Side-chain swaps in a minibinder against a bacterial histidine phosphatase family protein

The target is a bacterial protein of the histidine phosphatase family. Its site combines a strand near the C-terminus with neighboring loops and helices, presenting both nonpolar and charged side chains.

Target sequence: MKQILLLRHAKSSWDHPGLDDFDRPLAKRGLKDAPRMGKFLRKTGRTPDLIISSTAQRAKETSQLAVEGMKEDESIIMWNSDLYYGSMRDYLKAIQSADEDVERVMIVGHNPKMEDTAGALIGSERSSDIRMPTAALVCVNSYAASWDQVQWGGCELEWMMIPKVLKEI

Starting binder, 71 residues: GRPSRDEFDEMLDFLFDAGDDDEEAREKAPFRLPPDPTREELLAFFRILFSFFFPDPRKLERQMRLIEELV

The two are predicted to dock like this:
């Protein structure tokens, strides 16, 4: 069984007029939420073997802070600009690129592509059946024999976590 | 109308924005968890919270079964 973690980047800042969208950093809440999600993964034994992350600044910061919260090495992050510039197909392609020794891959990216990917993987009739706020983390299970055989509709929802829940427990 | 993704995020910030460091703001939040909640109280609170993310009741029930296993 293969696991796919889908992480929407944490809350980004709008306090920098004139800054290109690609370069927008995390807001104060995002700086707290990103490592919180990483710590959750560490404490529950759910850390990924591989992270494939968008190169937009807010996704980059989210990935690096999550890795810090996991107490993992940043070397598990593979940067992929297609998760910012591309389409939902690039999210599937990124998942399919995982080496066969990977058991759990985490994708860090952007809405609406992230929500659309989550919905399509589980075979939802509409992608809007799953909403992912910033720093939301969705786990789906794939029963594909190999990563390159992961397909839309071939996954099953396992769980979802958001920073708000972690703040309350 | 159905809010855009950004409008949805802002609505959640408004509904559930109680800073961890600000007990007074936490008391004023529209959806509050009682102090020292029972497991049943936690699950009831999380069901309301996740109803905003899973408009489909079938997806919500699957999430709640998974939350029961994680809590």
């Amino acid at each position: 069984m293969k696991q796919i973690l889908l992480l929407r980047h944490a809350k980004s800042s709008w306090d920098h007029p004139g800054l290109d969208d690609f370069d927008r950093p995390l807001a104060k809440r995002g700086l707290k939420d990103a490592p919180r999600m990483g710590k959750f993964l560490r404490k529950t034994g759910r850390t990924p073997d591989l992270i494939i992350s968008s190169t937009a600044q807010r996704a980059k910061e989210t990935s690096q802070l999550a890795v810090e919260g996991m107490k993992e090495d940043e070397s598990i992050i593979m940067w992929n600009s297609d998760l910012y510039y591309g389409s939902m197909r690039d999210y599937l392609k990124a998942i399919q690129s995982a080496d066969e020794d990977v058991e759990r891959v985490m994708i860090v990216g952007h809405n609406p592509k992230m929500e659309d990917t989550a919905g399509a993987l589980i075979g939802s009739e509409r992608s809007s059946d799953i909403r992912m706020p910033t720093a939301a983390l969705v786990c789906v299970n794939s029963y594909a024999a190999s990563w390159d055989q992961v397909q839309w509709g071939g996954c099953e929802l396992e769980w979802m976590m958001i920073p708000k829940v972690l703040k309350e427990i | 109308g159905r809010p855009s993704r950004d409008e949805f995020d802002e609505m959640l910030d408004f509904l559930f924005d109680a800073g961890d460091d600000d007990e007074e703001a936490r008391e004023k939040a529209p959806f509050r968890l009682p102090p020292d909640p029972t497991r049943e109280e936690l699950l009831a609170f999380f069901r309301i919270l996740f109803s905003f993310f899973f408009p489909d009741p079938r997806k919500l029930e699957r999430q709640m079964r998974l939350i029961e296993e994680l809590v």

All structures and outcomes here come from computation, and none was measured in the laboratory. Each variant is made from the running best, initially the starting binder, and compared with it. Swapped positions always belong to the binder.

1. What follows from R to Q at position 2 with F to G at position 8, when loop residue R2 and first-helix residue F8 both rest against target R131? Computed binding stays about level. Q2 has no lasting partner, G8 only grazes R131, and the binder repositions. Relief of charge repulsion may offset the lost ring contact.

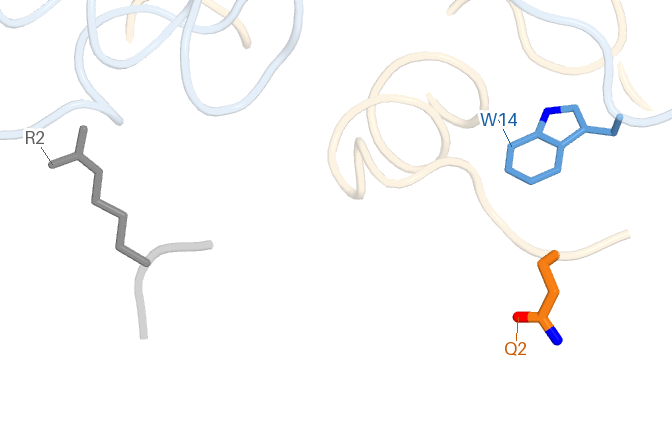
R to Q at position 2, with the old binder overlaid on the new pose, the old side chain gray, the new one orange and target W14 blue. Only one of the repeated predictions is pictured each time, with dashes for its possible hydrogen bonds; some don't hold up in repeat predictions, and the text doesn't count them.

2. How does R to K at position 62 fare, given that this fourth-helix arginine forms a salt bridge with target E156 and touches target L157, hydrogen bonding to its backbone? The swap is predicted to be harmless. Lysine keeps none of these contacts, suggesting that they contribute little overall.

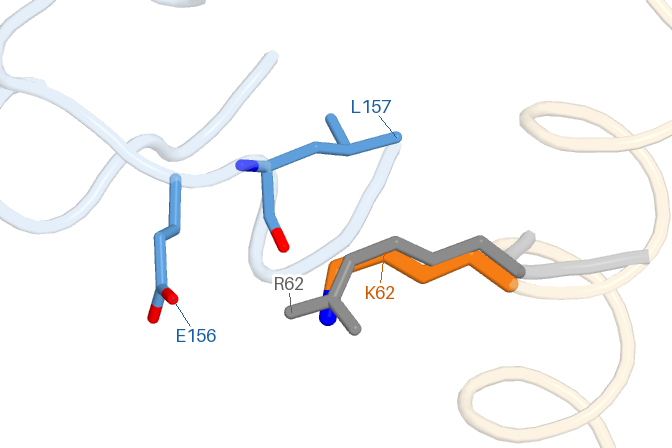
R to K at position 62, beside target E156 and L157.

3. What about R to N at position 26 with L to Y at position 49? In the second helix, R26 pairs with target E168, while L49 in the third meets target I162 and K164. Predicted binding hardly moves. N26 loses the salt bridge and Y49 merely brushes the target, but the binder settles differently, and fresh contacts, including its L42 with E168, may compensate.

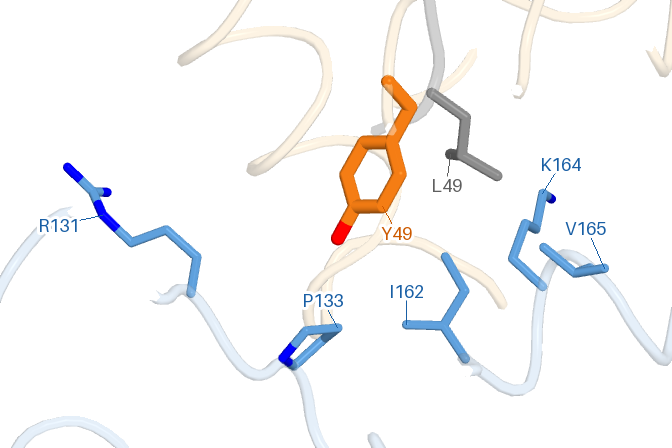
L to Y at position 49, among target R131, P133, I162, K164 and V165.

4. Does R to H at position 26 matter on its own, given the arginine's salt bridge to target E168? It is predicted to be roughly neutral. Histidine finds no stable partner, while binder K59 pairs with target D129. The original bridge seems dispensable or replaceable.

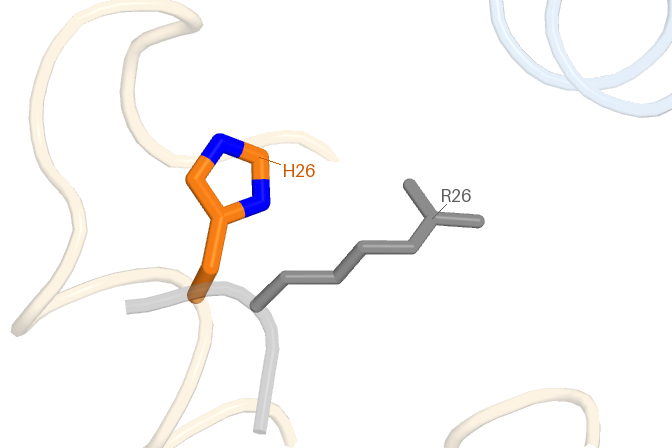
R to H at position 26, with the old binder overlaid on the new pose and no target residue near enough to draw.

5. What comes of F to S at position 8 with F to Y at position 46? F8 touches target R131, and third-helix F46 lies against target V165, E168 and I169. The result is a predicted loss. In an altered pose, S8 disengages and Y46 retains only V165. The added hydroxyl may suit this largely nonpolar patch poorly, though neither swap is tested alone.

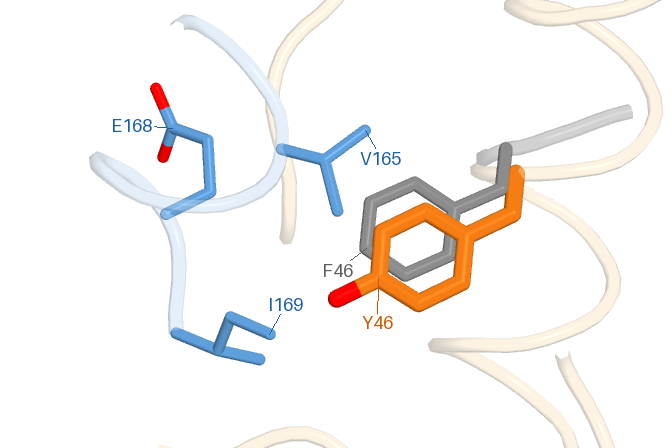
F to Y at position 46, facing target V165, E168 and I169.

6. How does D to I at position 9 turn out, where the first-helix aspartate pairs with target R8? Computed binding is essentially unchanged. Isoleucine makes no persistent contact, but the binder shifts, bringing its F14 to target K164 and its L15 to target I162. That packing may balance the missing salt bridge.

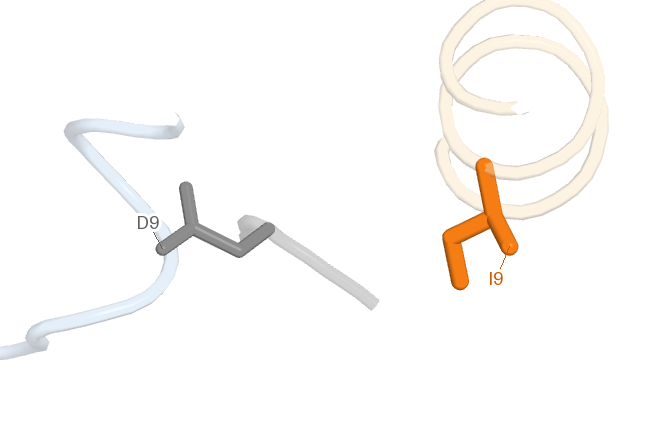
D to I at position 9, with the old binder overlaid on the new pose and no target residue within drawing range.

7. What is the effect of R to Y at position 2 with L to I at position 66? R2 sits by target R131, and fourth-helix L66 contacts target E158 and W159. Neither a gain nor a loss is predicted. Y2 holds no regular contact, while I66 still reaches W159, perhaps preserving what matters most about the leucine.

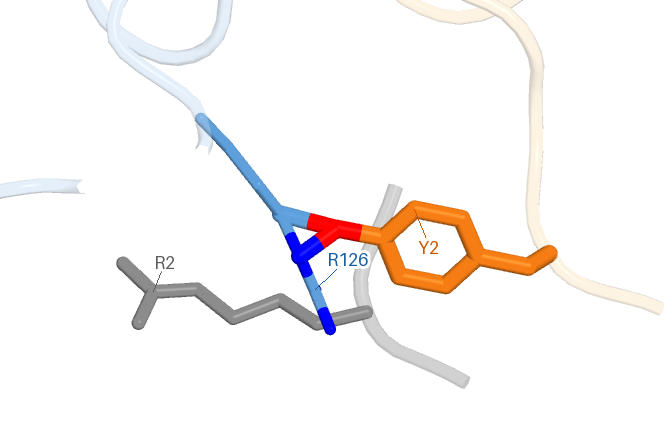
R to Y at position 2, near target R126, with the old binder overlaid on the new pose.

8. What happens with L to K at position 33, a loop residue leaning on target E168? The swap is predicted to destabilize the complex. Despite the opposite charges, lysine forms no lasting pair with E168. The binder moves, and its D13 loses a salt bridge to target R29. Leucine's nonpolar shape may help seat the loop.

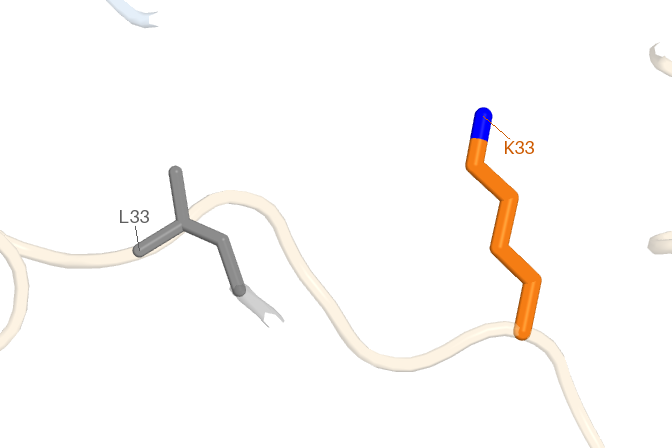
L to K at position 33, with the old binder overlaid on the new pose and no target residue close enough to show.

9. How does the complex respond to F to K at position 53? This third-helix residue nestles among target R131, P133, M160 and I162 and shares a backbone hydrogen bond with R131. Computed binding goes down. The variant cannot be placed reliably, so its contacts are unknown, but burying a charge among mostly nonpolar neighbors is probably costly.

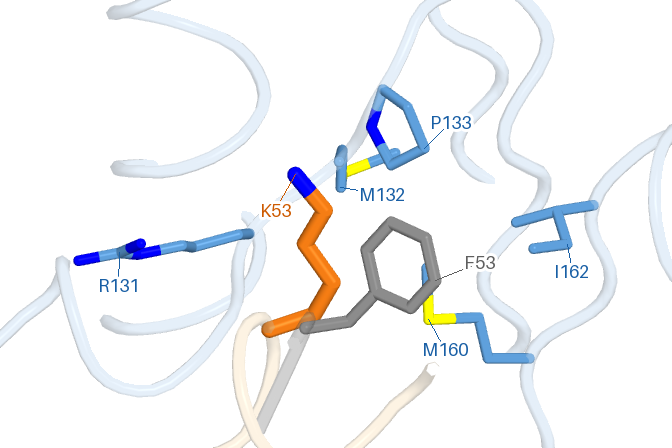
F to K at position 53, overlaid on the earlier pose, with target R131, M132, P133, M160 and I162.

10. What does F to W at position 50 do, where the third-helix ring touches target M160 and V165? It brings a predicted gain, and this variant becomes the running best. Tryptophan keeps those partners and adds target M161 and I162, so its larger ring probably covers the nonpolar surface more fully. The pose also adjusts, placing binder L70 against target F40 and I169.

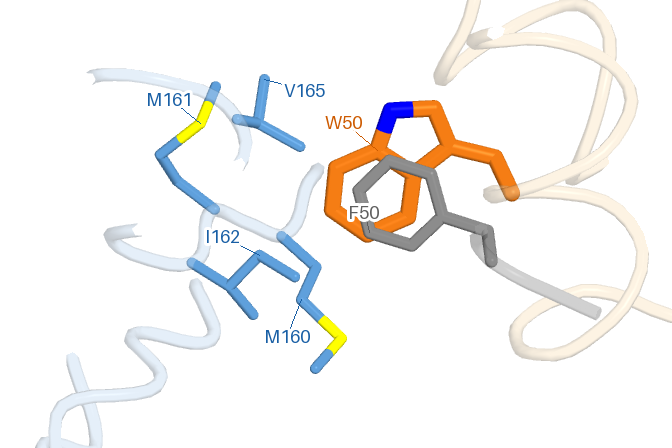
F to W at position 50, against target M160, M161, I162 and V165.

11. With W50 in place, what follows from F to M at position 53, whose ring now rests on target M160? The predicted loss is large. Methionine also touches M160, so the contacts do not explain the drop.

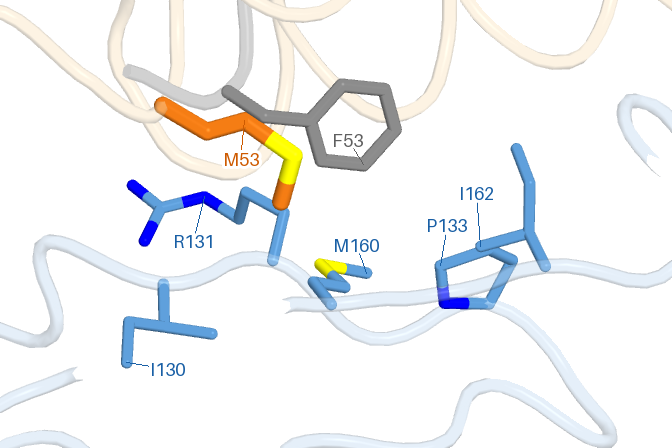
F to M at position 53, among target I130, R131, P133, M160 and I162.

12. How does F to I at position 54 fare, in a loop where the ring covers target L157 and M160? Computed binding falls sharply. Isoleucine retains L157 but loses M160, even as binder F53 gains contacts. The shorter side chain may leave M160 poorly covered in this particular design.

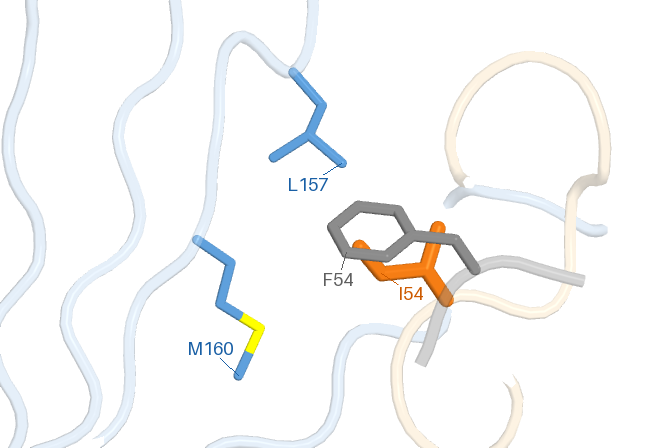
F to I at position 54, beside target L157 and M160.

13. What about F to V at position 54 with L to P at position 70? F54 meets target L157 and M160, and fourth-helix L70 meets target F40 and I169. The pair is predicted to be very harmful, and no dependable pose emerges. Valine may be too small and proline may disrupt the helix, but their effects cannot be separated.

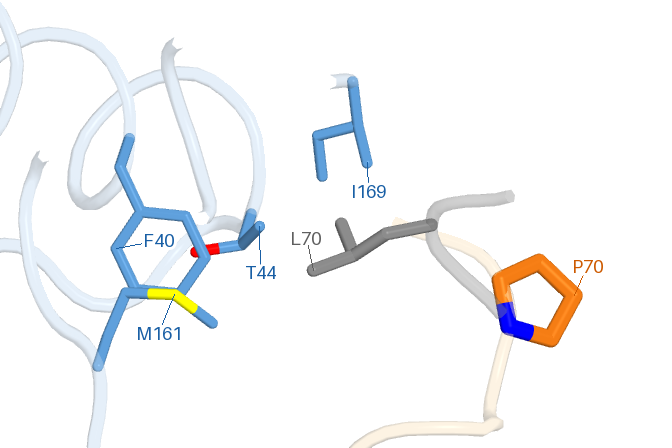
L to P at position 70, with target F40, T44, M161 and I169.

14. What results from L to F at position 66, where leucine now touches only target W159? Computed binding goes up greatly, and F66 joins W50 in the running best. The ring keeps W159 and reaches target F40 and M161. A broad aromatic face plausibly fills space that leucine and isoleucine leave open.

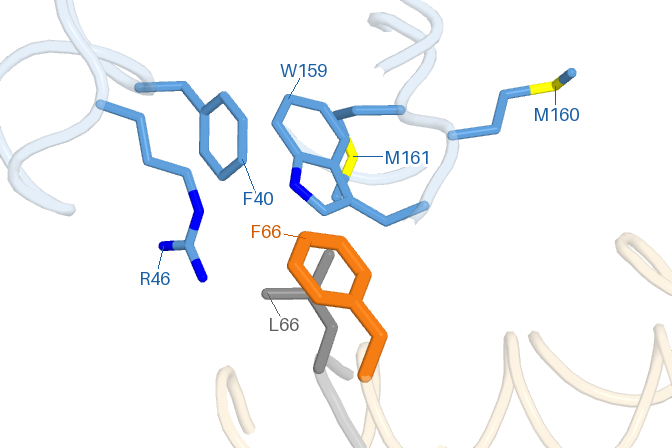
L to F at position 66, among target F40, R46, W159, M160 and M161.

15. How do D to G at position 17 and F to M at position 53 behave together? Loop residue D17 only skims target K164, while F53 contacts target P133, M160 and I162. The pair is predicted to stabilize the complex, and both swaps enter the running best. G17 makes a backbone hydrogen bond to K164, and M53 bonds backbone to backbone with target R131 while touching P133 and M160. Glycine's flexibility may let the loop approach more closely. Still, methionine alone brings a large predicted loss in variant 11, and F66 has arrived since, so neither swap can take the credit.

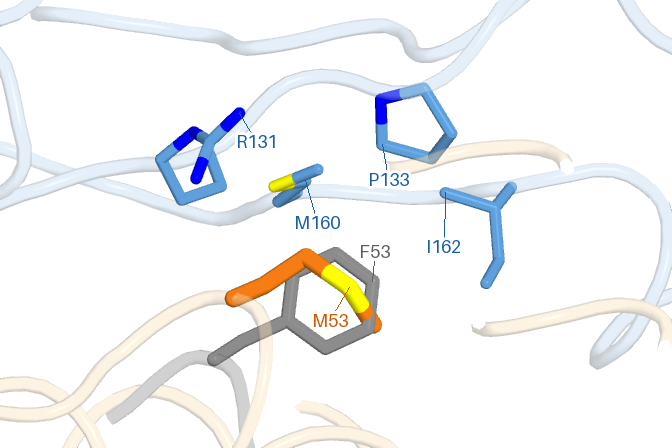
F to M at position 53, with target R131, P133, M160 and I162.

16. What does F to H at position 54 change, now that the ring spans target I130, L157 and M160? The swap is predicted to be harmful. Histidine holds on to M160 alone, and its smaller, more polar ring probably matches this greasy surface less well.

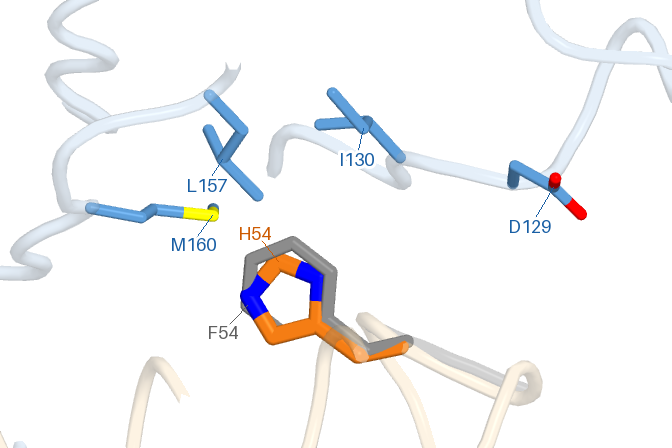
F to H at position 54, near target D129, I130, L157 and M160.

17. How does L to F at position 33 turn out, with leucine still lying against target E168? A large predicted loss follows. Phenylalanine also touches E168, but binder D6 loses its salt bridge to target R8, and binder D9 its hydrogen bonding to target T134. The extra bulk may disturb how the binder sits elsewhere.

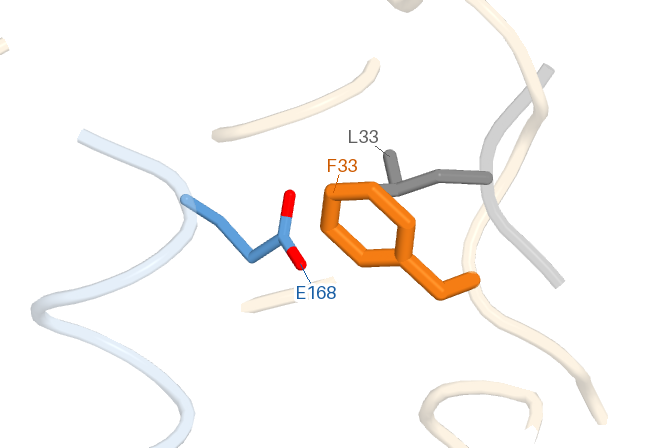
L to F at position 33, beside target E168.

18. What comes of F to L at position 46 with R to F at position 62? F46 covers target V165, E168 and I169, while R62 bonds to the backbone of target L157 and pairs with target E158. Computed binding holds about steady. L46 keeps only V165, and F62 lies along L157 and E158, possibly making up for the contacts given away.

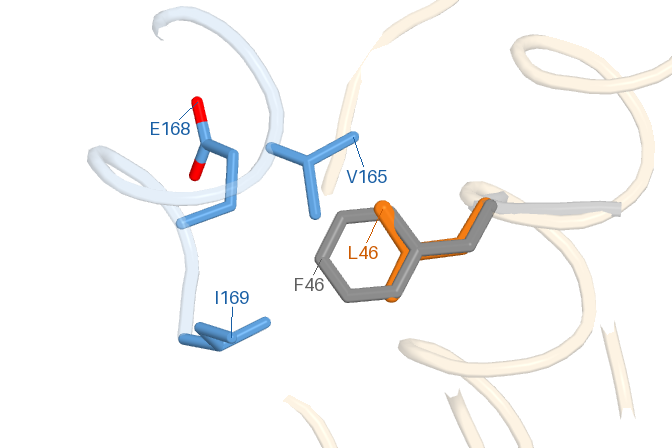
F to L at position 46, facing target V165, E168 and I169.

19. What does F to I at position 54 do in the present running best, where the ring contacts target I130, L157 and M160? Here it is predicted to be harmless, though it is not carried forward. Isoleucine keeps I130 and M160, and binder M53 picks up packing with target R131 and I162. Retaining M160 may explain the contrast with variant 12.

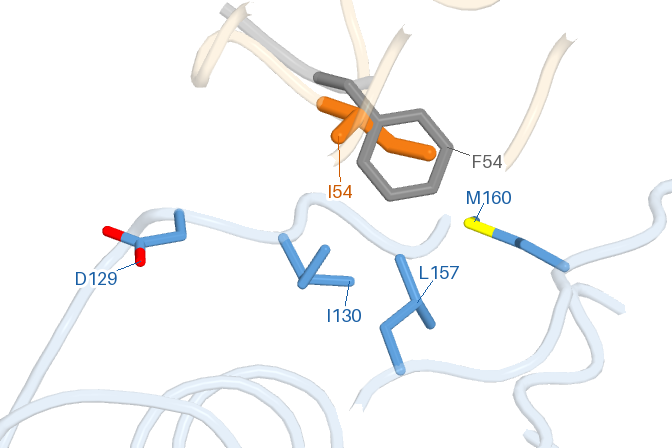
F to I at position 54, near target D129, I130, L157 and M160.

The best design overall is variant 15, a large predicted gain over the start. It carries D to G at position 17, F to W at position 50, F to M at position 53 and L to F at position 66.

Final sequence: GRPSRDEFDEMLDFLFGAGDDDEEAREKAPFRLPPDPTREELLAFFRILWSFMFPDPRKLERQMRFIEELV

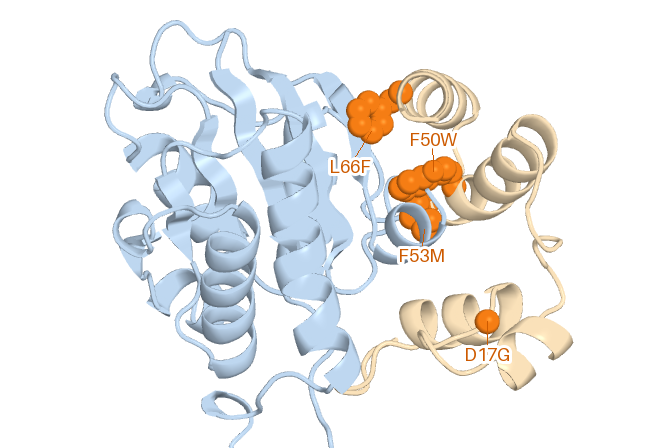
The whole final complex, with the target pale blue, the binder pale orange and side chains that differ from the start as orange spheres.

The predictions favor broad nonpolar coverage of the target from L157 to V165. Large aromatics at binder positions 50 and 66 have the clearest support: tryptophan over target M160, M161, I162 and V165, and phenylalanine against target W159. Position 54 does best with a hydrophobic side chain that reaches M160, with phenylalanine more dependable than isoleucine. Position 53 also favors a nonpolar residue, though methionine is supported only alongside binder G17 and F66. Leucine is preferred at position 33, and a nonpolar side chain is the safer choice at 46.

The salt bridges from binder positions 9, 26 and 62 can each be given up with little predicted cost in the starting design. The predictions argue against lysine at 33 or 53, phenylalanine at 33, histidine at 54, and the combinations of S8 with Y46 and V54 with P70. They also favor judging each swap in its current surroundings, since the same change can fare very differently once other positions have changed.